# Interface mutations in a minibinder against a DUF6471 protein

The target was a DUF6471 domain-containing protein from Burkholderiaceae.

Target sequence: MENCWAKLASRAARGMLARQDMSYADLAGELAIIGVPESPRAVEAKIIRGTFRFTFFLQALVASRADCPYQWAGSLFAEEPWQARTARVFGAEMAGQPWLSWRMLSSRLEEIGVTVEHDSLRAQLESGSFSMTLFLQCATVCRFESVYRFLDASSLNRAAVAGASAP

Starting minibinder: SLSESEEAFLRRAAGRAEAVLKEASSSSSSEEKALLFEDARQSFLNAYDMLEPFFRDDDDGKPISLSDFARLFLDFSSDGSLAEFFREL

Predicted complex (target, then binder):
Amino acid sequence: MENCWAKLASRAARGMLARQDMSYADLAGELAIIGVPESPRAVEAKIIRGTFRFTFFLQALVASRADCPYQWAGSLFAEEPWQARTARVFGAEMAGQPWLSWRMLSSRLEEIGVTVEHDSLRAQLESGSFSMTLFLQCATVCRFESVYRFLDASSLNRAAVAGASAP
Amino acid sequence: SLSESEEAFLRRAAGRAEAVLKEASSSSSSEEKALLFEDARQSFLNAYDMLEPFFRDDDDGKPISLSDFARLFLDFSSDGSLAEFFREL
């Protein structure tokens, strides 16, 4: 199912590359240098579809040398597997909201038409296996201001409000 | 006037805030009550952030104030728990 969140994920990645004056082939080369080999065609397909994992977005951010939100830097450049780094980046955003349980986060996501059971939500987010679209949805309902360097708040909010009318 | 999507979002957000506040009122744990109240407050503030640019004052087109938005949010309240909540803000 195509949705506006995948288009937003694609826009975030394309905008990041444009600001760094990088082609998809340039990004593939830089990804290989940091140990994440992907063909230029695979990179393009992931970015255009917008269904890539948040881990891939972070790898692209590092490979492209894009400006990194201050809150992510300690986690993003740690000597750990990429999924662990990804989970810690999400954890850094949630550290500012200690009152939120997984049930509360799942409930906020349902307000914007995203149905995900709270145990499944926790498993994805703690393992670092979640999609960029799930990250954007969490960023919108929790107001992660770090994301605004990649996407304007009005676009995220419009997608969220549109999702609320879905079955 | 509200679009269908805006109305749907408000109904969902108000309904969830009411449910959270009812759970808080029935909880025997002061720590749980505090967490539930904070979630309800943040849910309201999140709803405001998402929708205030789409609401304009009839006279000058400025975005709706937080207090005026709270009154609109109450239109989707099914009981008095949201009204009581806003009196404490």

All structures and outcomes here were computed from a model of each variant's interface, and none was measured.

## Contacts along both binder helices

Round 1, R12Q + M50E, ranked far worse than the starting design. On binder helix 1, R12 had hydrogen-bonded to the backbone of target E110, A164 and A166. On helix 2, M50 had rested against target T140, V141, N157 and A160. The variant could not be placed reliably, but losing a positive charge beside target E111 and adding a carboxylate to a partly nonpolar patch were both plausible costs.

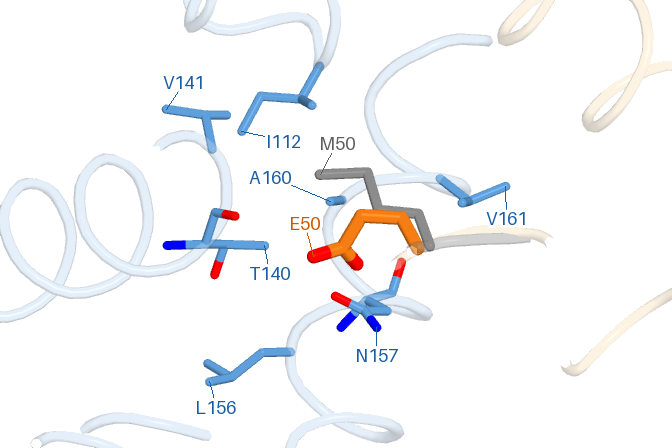
M50E near target T140, V141, N157 and A160, overlaid on the earlier pose, with the old side chain gray, the new one orange and target residues blue. Throughout, dashed lines are the polar contacts of just the one model drawn; some don't hold up in repeat predictions, and the text doesn't count them.

In round 2, S5W + R12M + L36Y sent computed binding sharply down. Binder S5 had touched target V161 and hydrogen-bonded to S165, while binder L36 had lain against target M104. Both gave way to bulky rings, and methionine could not reproduce the hydrogen bonds of R12. No dependable pose showed which mattered most.

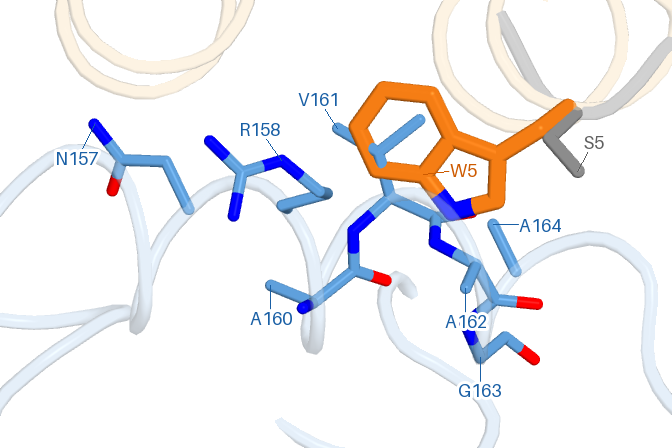
S5W near target V161 and A164, overlaid on the earlier pose.

Round 3, E6Y + L36Q, was predicted to weaken binding. Binder E6 had only grazed target V161, so it had little contact to lose. Polar glutamine may have suited target M104 less well than leucine, although the new arrangement was uncertain.

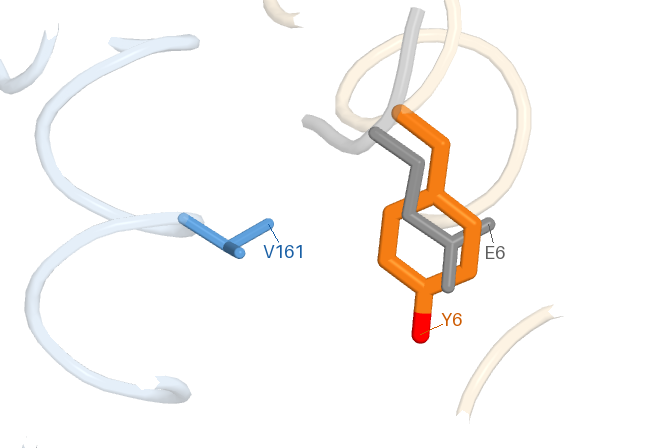
E6Y beside target V161.

## Helix 2 and the surface around target W99, M104 and R143

L36E + E38Q ranked worse in round 4. The pair put a charge where leucine had met target M104 and removed one where binder E38 had met target W99. The model did not settle on a pose, but a carboxylate would be a poor partner for methionine's nonpolar side chain.

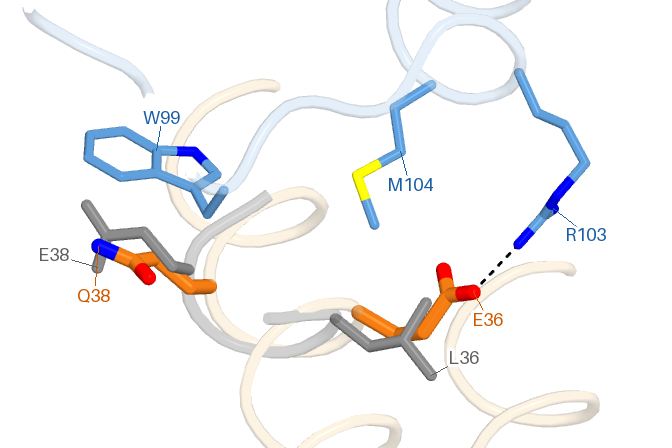
L36E + E38Q with target W99, R103 and M104.

Round 5, D39S + N46T, was expected to reduce affinity. Binder D39 had touched target M104 and formed a salt bridge with R108, and binder N46 had leaned on target R143. Serine and threonine may have been too short to maintain these contacts, though no reliable structure confirmed it.

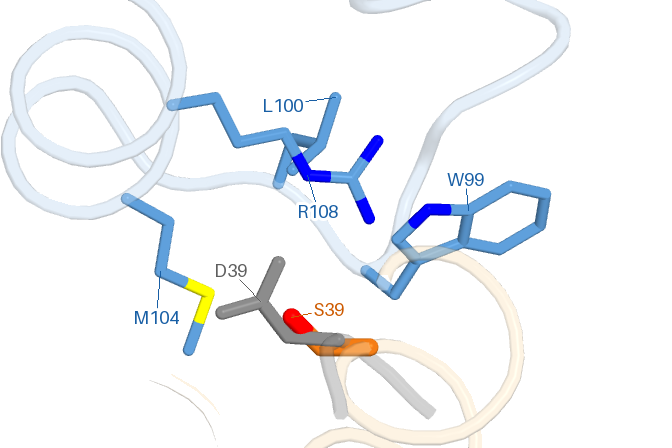
D39S with target W99, M104 and R108.

Computed binding fell steeply with L36Q + Q42E in round 6, and the pose was unresolved. Binder Q42 had lain against target W99. Since L36Q had cost less alongside E6Y, a negative charge beside this tryptophan may have added to the penalty.

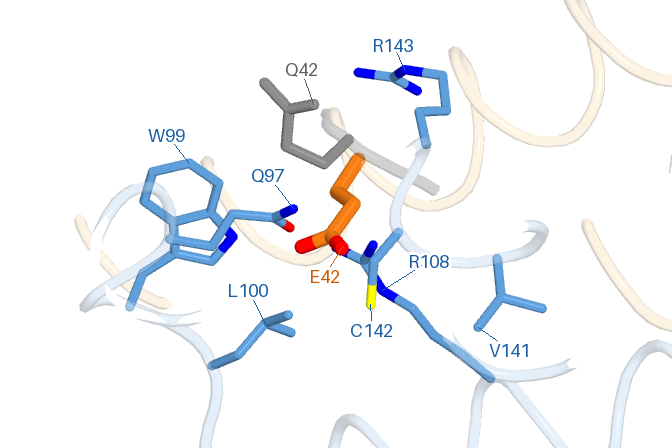
Q42E near target W99, R108 and R143, overlaid on the earlier pose.

Round 7, S5F + D49S + M50Y, ranked much worse. It removed the salt bridge from binder D49 to target R143, dropped the hydroxyl of binder S5 and replaced flexible M50 with a rigid ring. Without a trustworthy placement, lost polar bonds could not be distinguished from crowding.

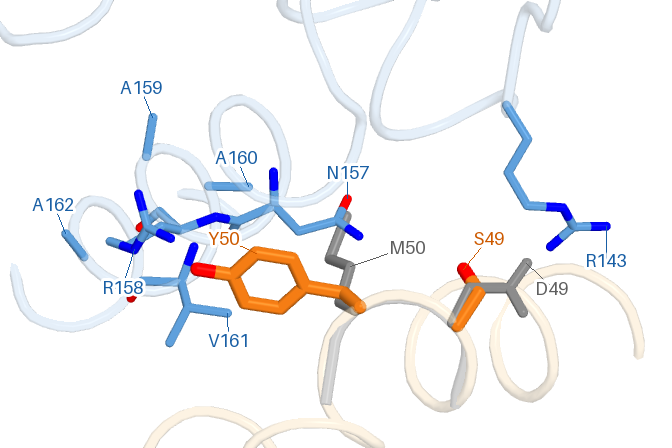
D49S + M50Y near target R143, N157 and V161, overlaid on the earlier pose.

## Helix 1 and the surface around target E111 and A164

In round 8, F9M + L36A was predicted to weaken binding. The ring of binder F9 had covered target I112 and A164. Methionine offered no flat aromatic face, and alanine had less reach toward target M104. Thinner packing was a reasonable inference, although the pose remained doubtful.

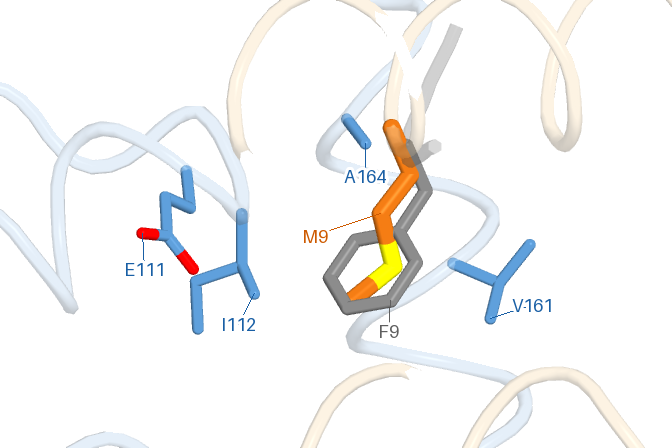
F9M with target E111, I112 and A164.

Computed binding also went down in round 9, with S5G + R16K. Binder R16 had lain along target S107 and E111, and lysine preserved its charge but changed its shape. Glycine gave up the serine hydroxyl near target S165 and tends to loosen helices. The prediction was too uncertain to separate these effects.

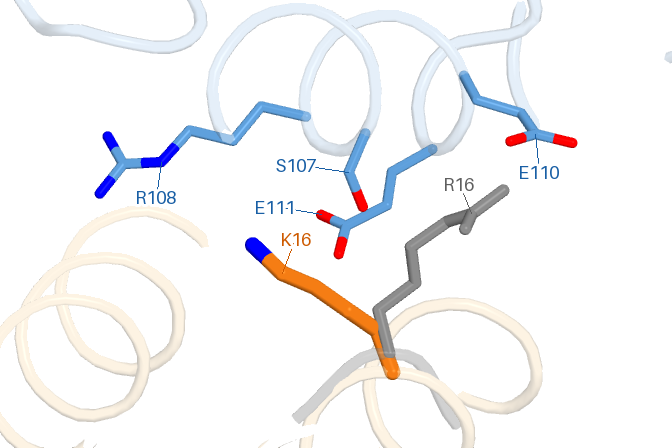
R16K near target S107 and E111.

Round 10, R12L + R16K, was expected to reduce affinity greatly, and it yielded no credible pose. The larger loss than in round 9, which shared R16K, cast suspicion on leucine. Its side chain could neither donate hydrogen bonds to the target backbone nor complement the charge of target E111.

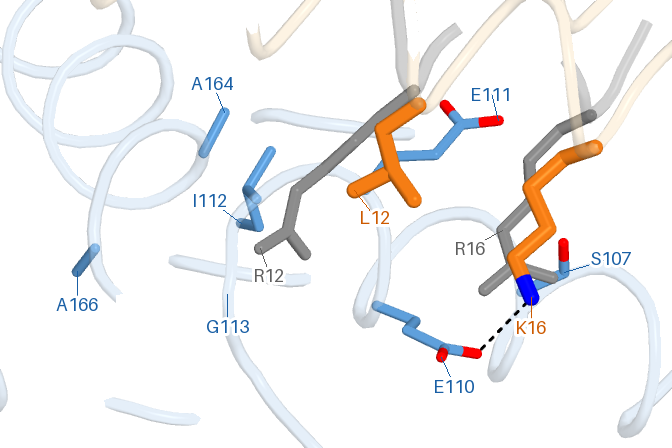
R12L + R16K near target S107, E110, E111 and A164.

## The middle of helix 2

A8M + L36I + Q42N ranked far worse in round 11. Binder A8 had sat against target A164 and S165, perhaps leaving little room for methionine. Isoleucine moved the branch point of the side chain facing target M104, and asparagine shortened the one facing W99. These remained candidate causes because the binder's position was unclear.

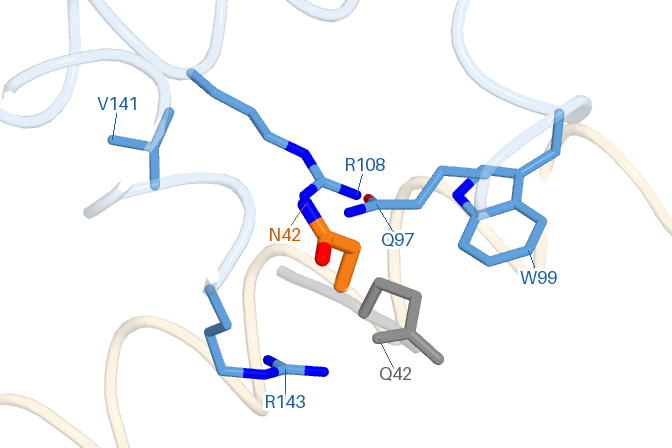
Q42N near target W99 and R108, overlaid on the earlier pose.

Round 12, L36F + N46D, was predicted to weaken binding substantially, again without a reliable pose. Phenylalanine kept the contact point for target M104 hydrophobic, and aspartate might have attracted target R143, so simple chemistry did not explain the loss. The starting sequence remained the working design.

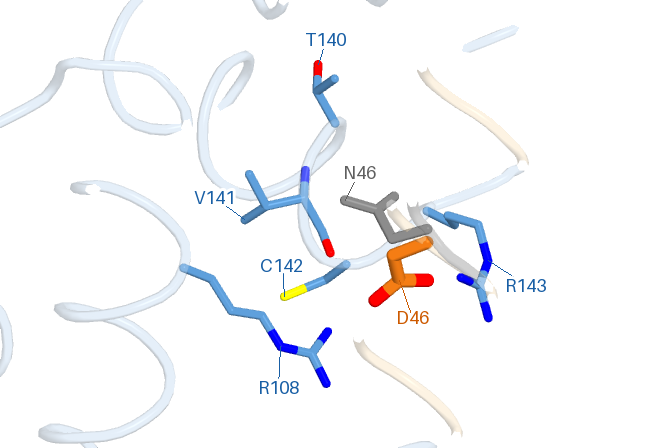
N46D near target R108, V141 and R143, overlaid on the earlier pose.

## Target E111, V161 and their neighbors

Round 13, F9Y + R12K, ranked far better and became the working design. Binder Y9 kept the contacts with target I112 and A164 and added E111. K12 still lay against target E111 but hydrogen-bonded only to the backbone of A164. Lysine retained the charge that glutamine, methionine and leucine had lacked, which may explain why it was tolerated.

Helix 2 also changed its contacts. Binder N46, M50 and F54 reached target R108, V161 and N157, respectively, while binder L35 and E38 left target W99 and the D39 salt bridge broke. The gain may have reflected this overall reseating, and neither mutation could be credited alone.

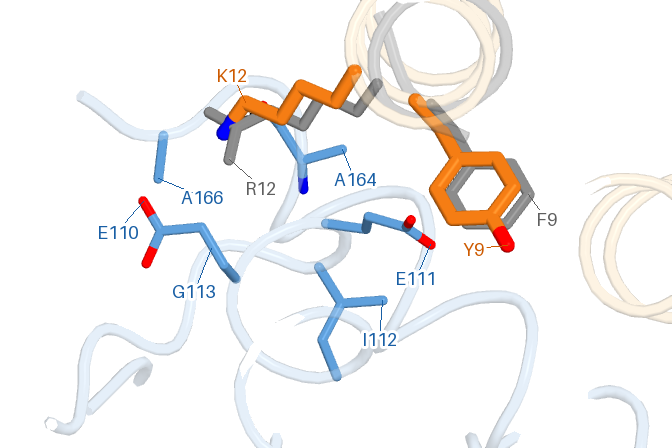
F9Y + R12K with target E111, I112 and A164.

In round 14, Y9F + M50R drove computed binding far below that of the working design, with no dependable pose. Reverting binder Y9 may have forfeited its contact with target E111. Arginine also brought bulk and charge to the site where M50 had met target T140, N157, A160 and V161.

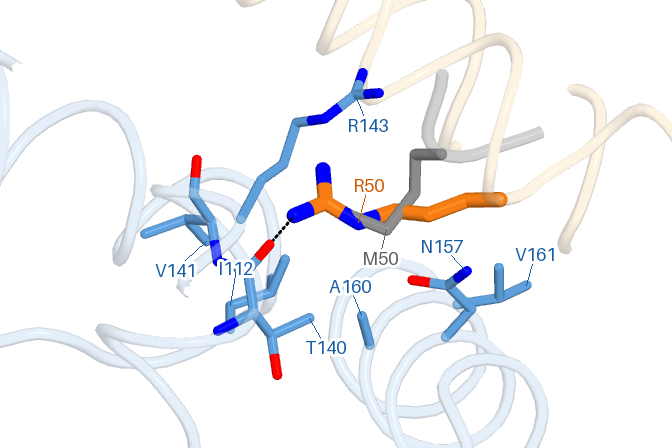
M50R near target T140, N157, A160 and V161.

Round 15, E6L + R16N, was predicted to strengthen binding, and both mutations joined the working design. Binder L6 packed against target V161, which glutamate had only brushed, pairing two aliphatic side chains. Binder R16 had been touching target S107, whereas the shorter N16 met target E111 and hydrogen-bonded to it. Binder L35 and E38 regained target W99, and the salt bridge from D39 to target R108 returned. Binder N46 and L51 lost contact with target R108 and V161, respectively.

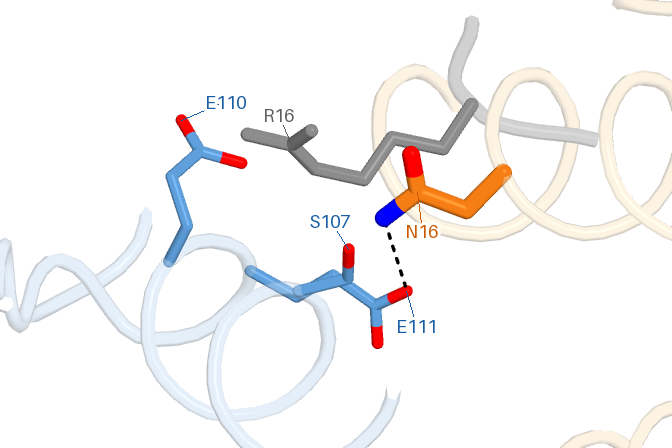
R16N with target S107, E110 and E111.

K12S + D49N ranked far worse in round 16, and here the new contacts could be read. Binder S12 still touched target E111 but lost the hydrogen bond to the A164 backbone. Binder N49 stayed against target R143 without a salt bridge, and binder A8 slipped away from target S165. Both mutated sites stayed in contact, suggesting that proximity could not replace charge and hydrogen bonding.

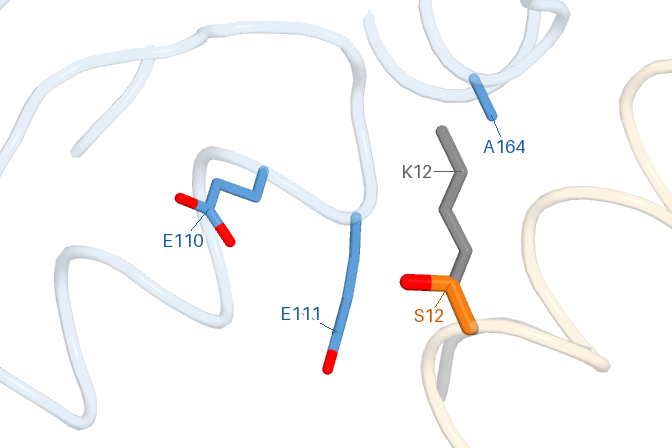
K12S with target E110, E111 and A164.

## Helix 2 at target R108 and N157

Round 17, D39F + S43G + F54M, was expected to enhance affinity, and all three mutations were kept. Binder D39 had touched target W99 and M104 and paired with R108. F39 gave up that salt bridge but packed against target W99, L100, M104 and R108, and its backbone hydrogen-bonded to R108. Unlike serine in round 5, the ring probably repaid the lost charge with nonpolar contact.

Binder G43 lost serine's hydrogen bond to target R108, perhaps making room for the ring. Binder M54 retained phenylalanine's contacts with target R158 and V161 and added N157. Elsewhere, binder N16 gained a hydrogen bond to the backbone of target S107, and binder L35 reached target P98. Each mutation's share of the gain remained unknown.

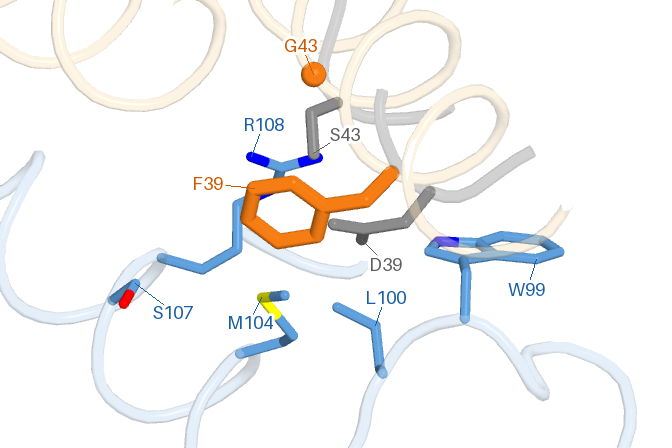
D39F + S43G with target W99, L100, M104 and R108.

## The complete interface

The best design carried E6L + F9Y + R12K + R16N + D39F + S43G + F54M. It ranked far better than the start, with a confidently predicted interface.

Final minibinder: SLSESLEAYLRKAAGNAEAVLKEASSSSSSEEKALLFEFARQGFLNAYDMLEPMFRDDDDGKPISLSDFARLFLDFSSDGSLAEFFREL

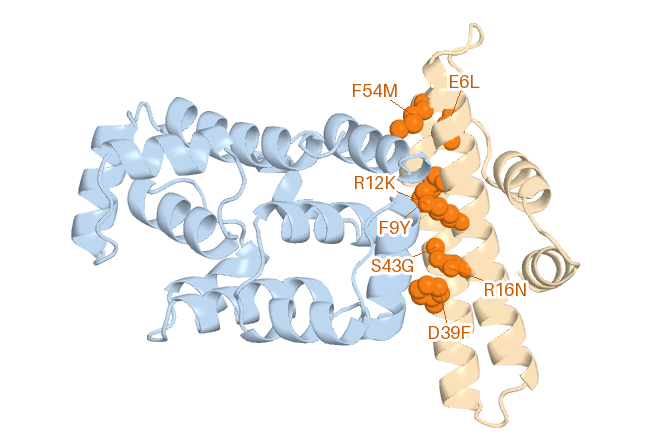
The final complex, with the target pale blue, the binder pale orange and side chains that differ from the start as orange spheres.

Every round changed several residues, so the preferences below are inferences from combinations. On binder helix 1, the predictions favored an aromatic residue at 9, with tyrosine against target E111 and I112, and a long, positive side chain at 12 that could reach the backbone of target A164. They also favored asparagine at 16 for hydrogen bonds to target S107 and E111, leucine at 6 against target V161, and small S5 and A8 beside target S165.

On helix 2, the predictions favored phenylalanine at 39, accompanied by glycine at 43, against target W99, L100, M104 and R108. Binder L35, E38 and Q42 supplied further contact with target W99, while N46 and negatively charged D49 met target R143. Flexible methionines at 50 and 54 suited the surface around target N157 and V161.

The predictions argued against neutral residues at binder positions 12 and 49, charged or aromatic residues at 50, large rings at 5 and lysine at 16. Every variant that replaced Q42, N46 or L36 also ranked worse, although L36 was no longer a direct contact in the final model.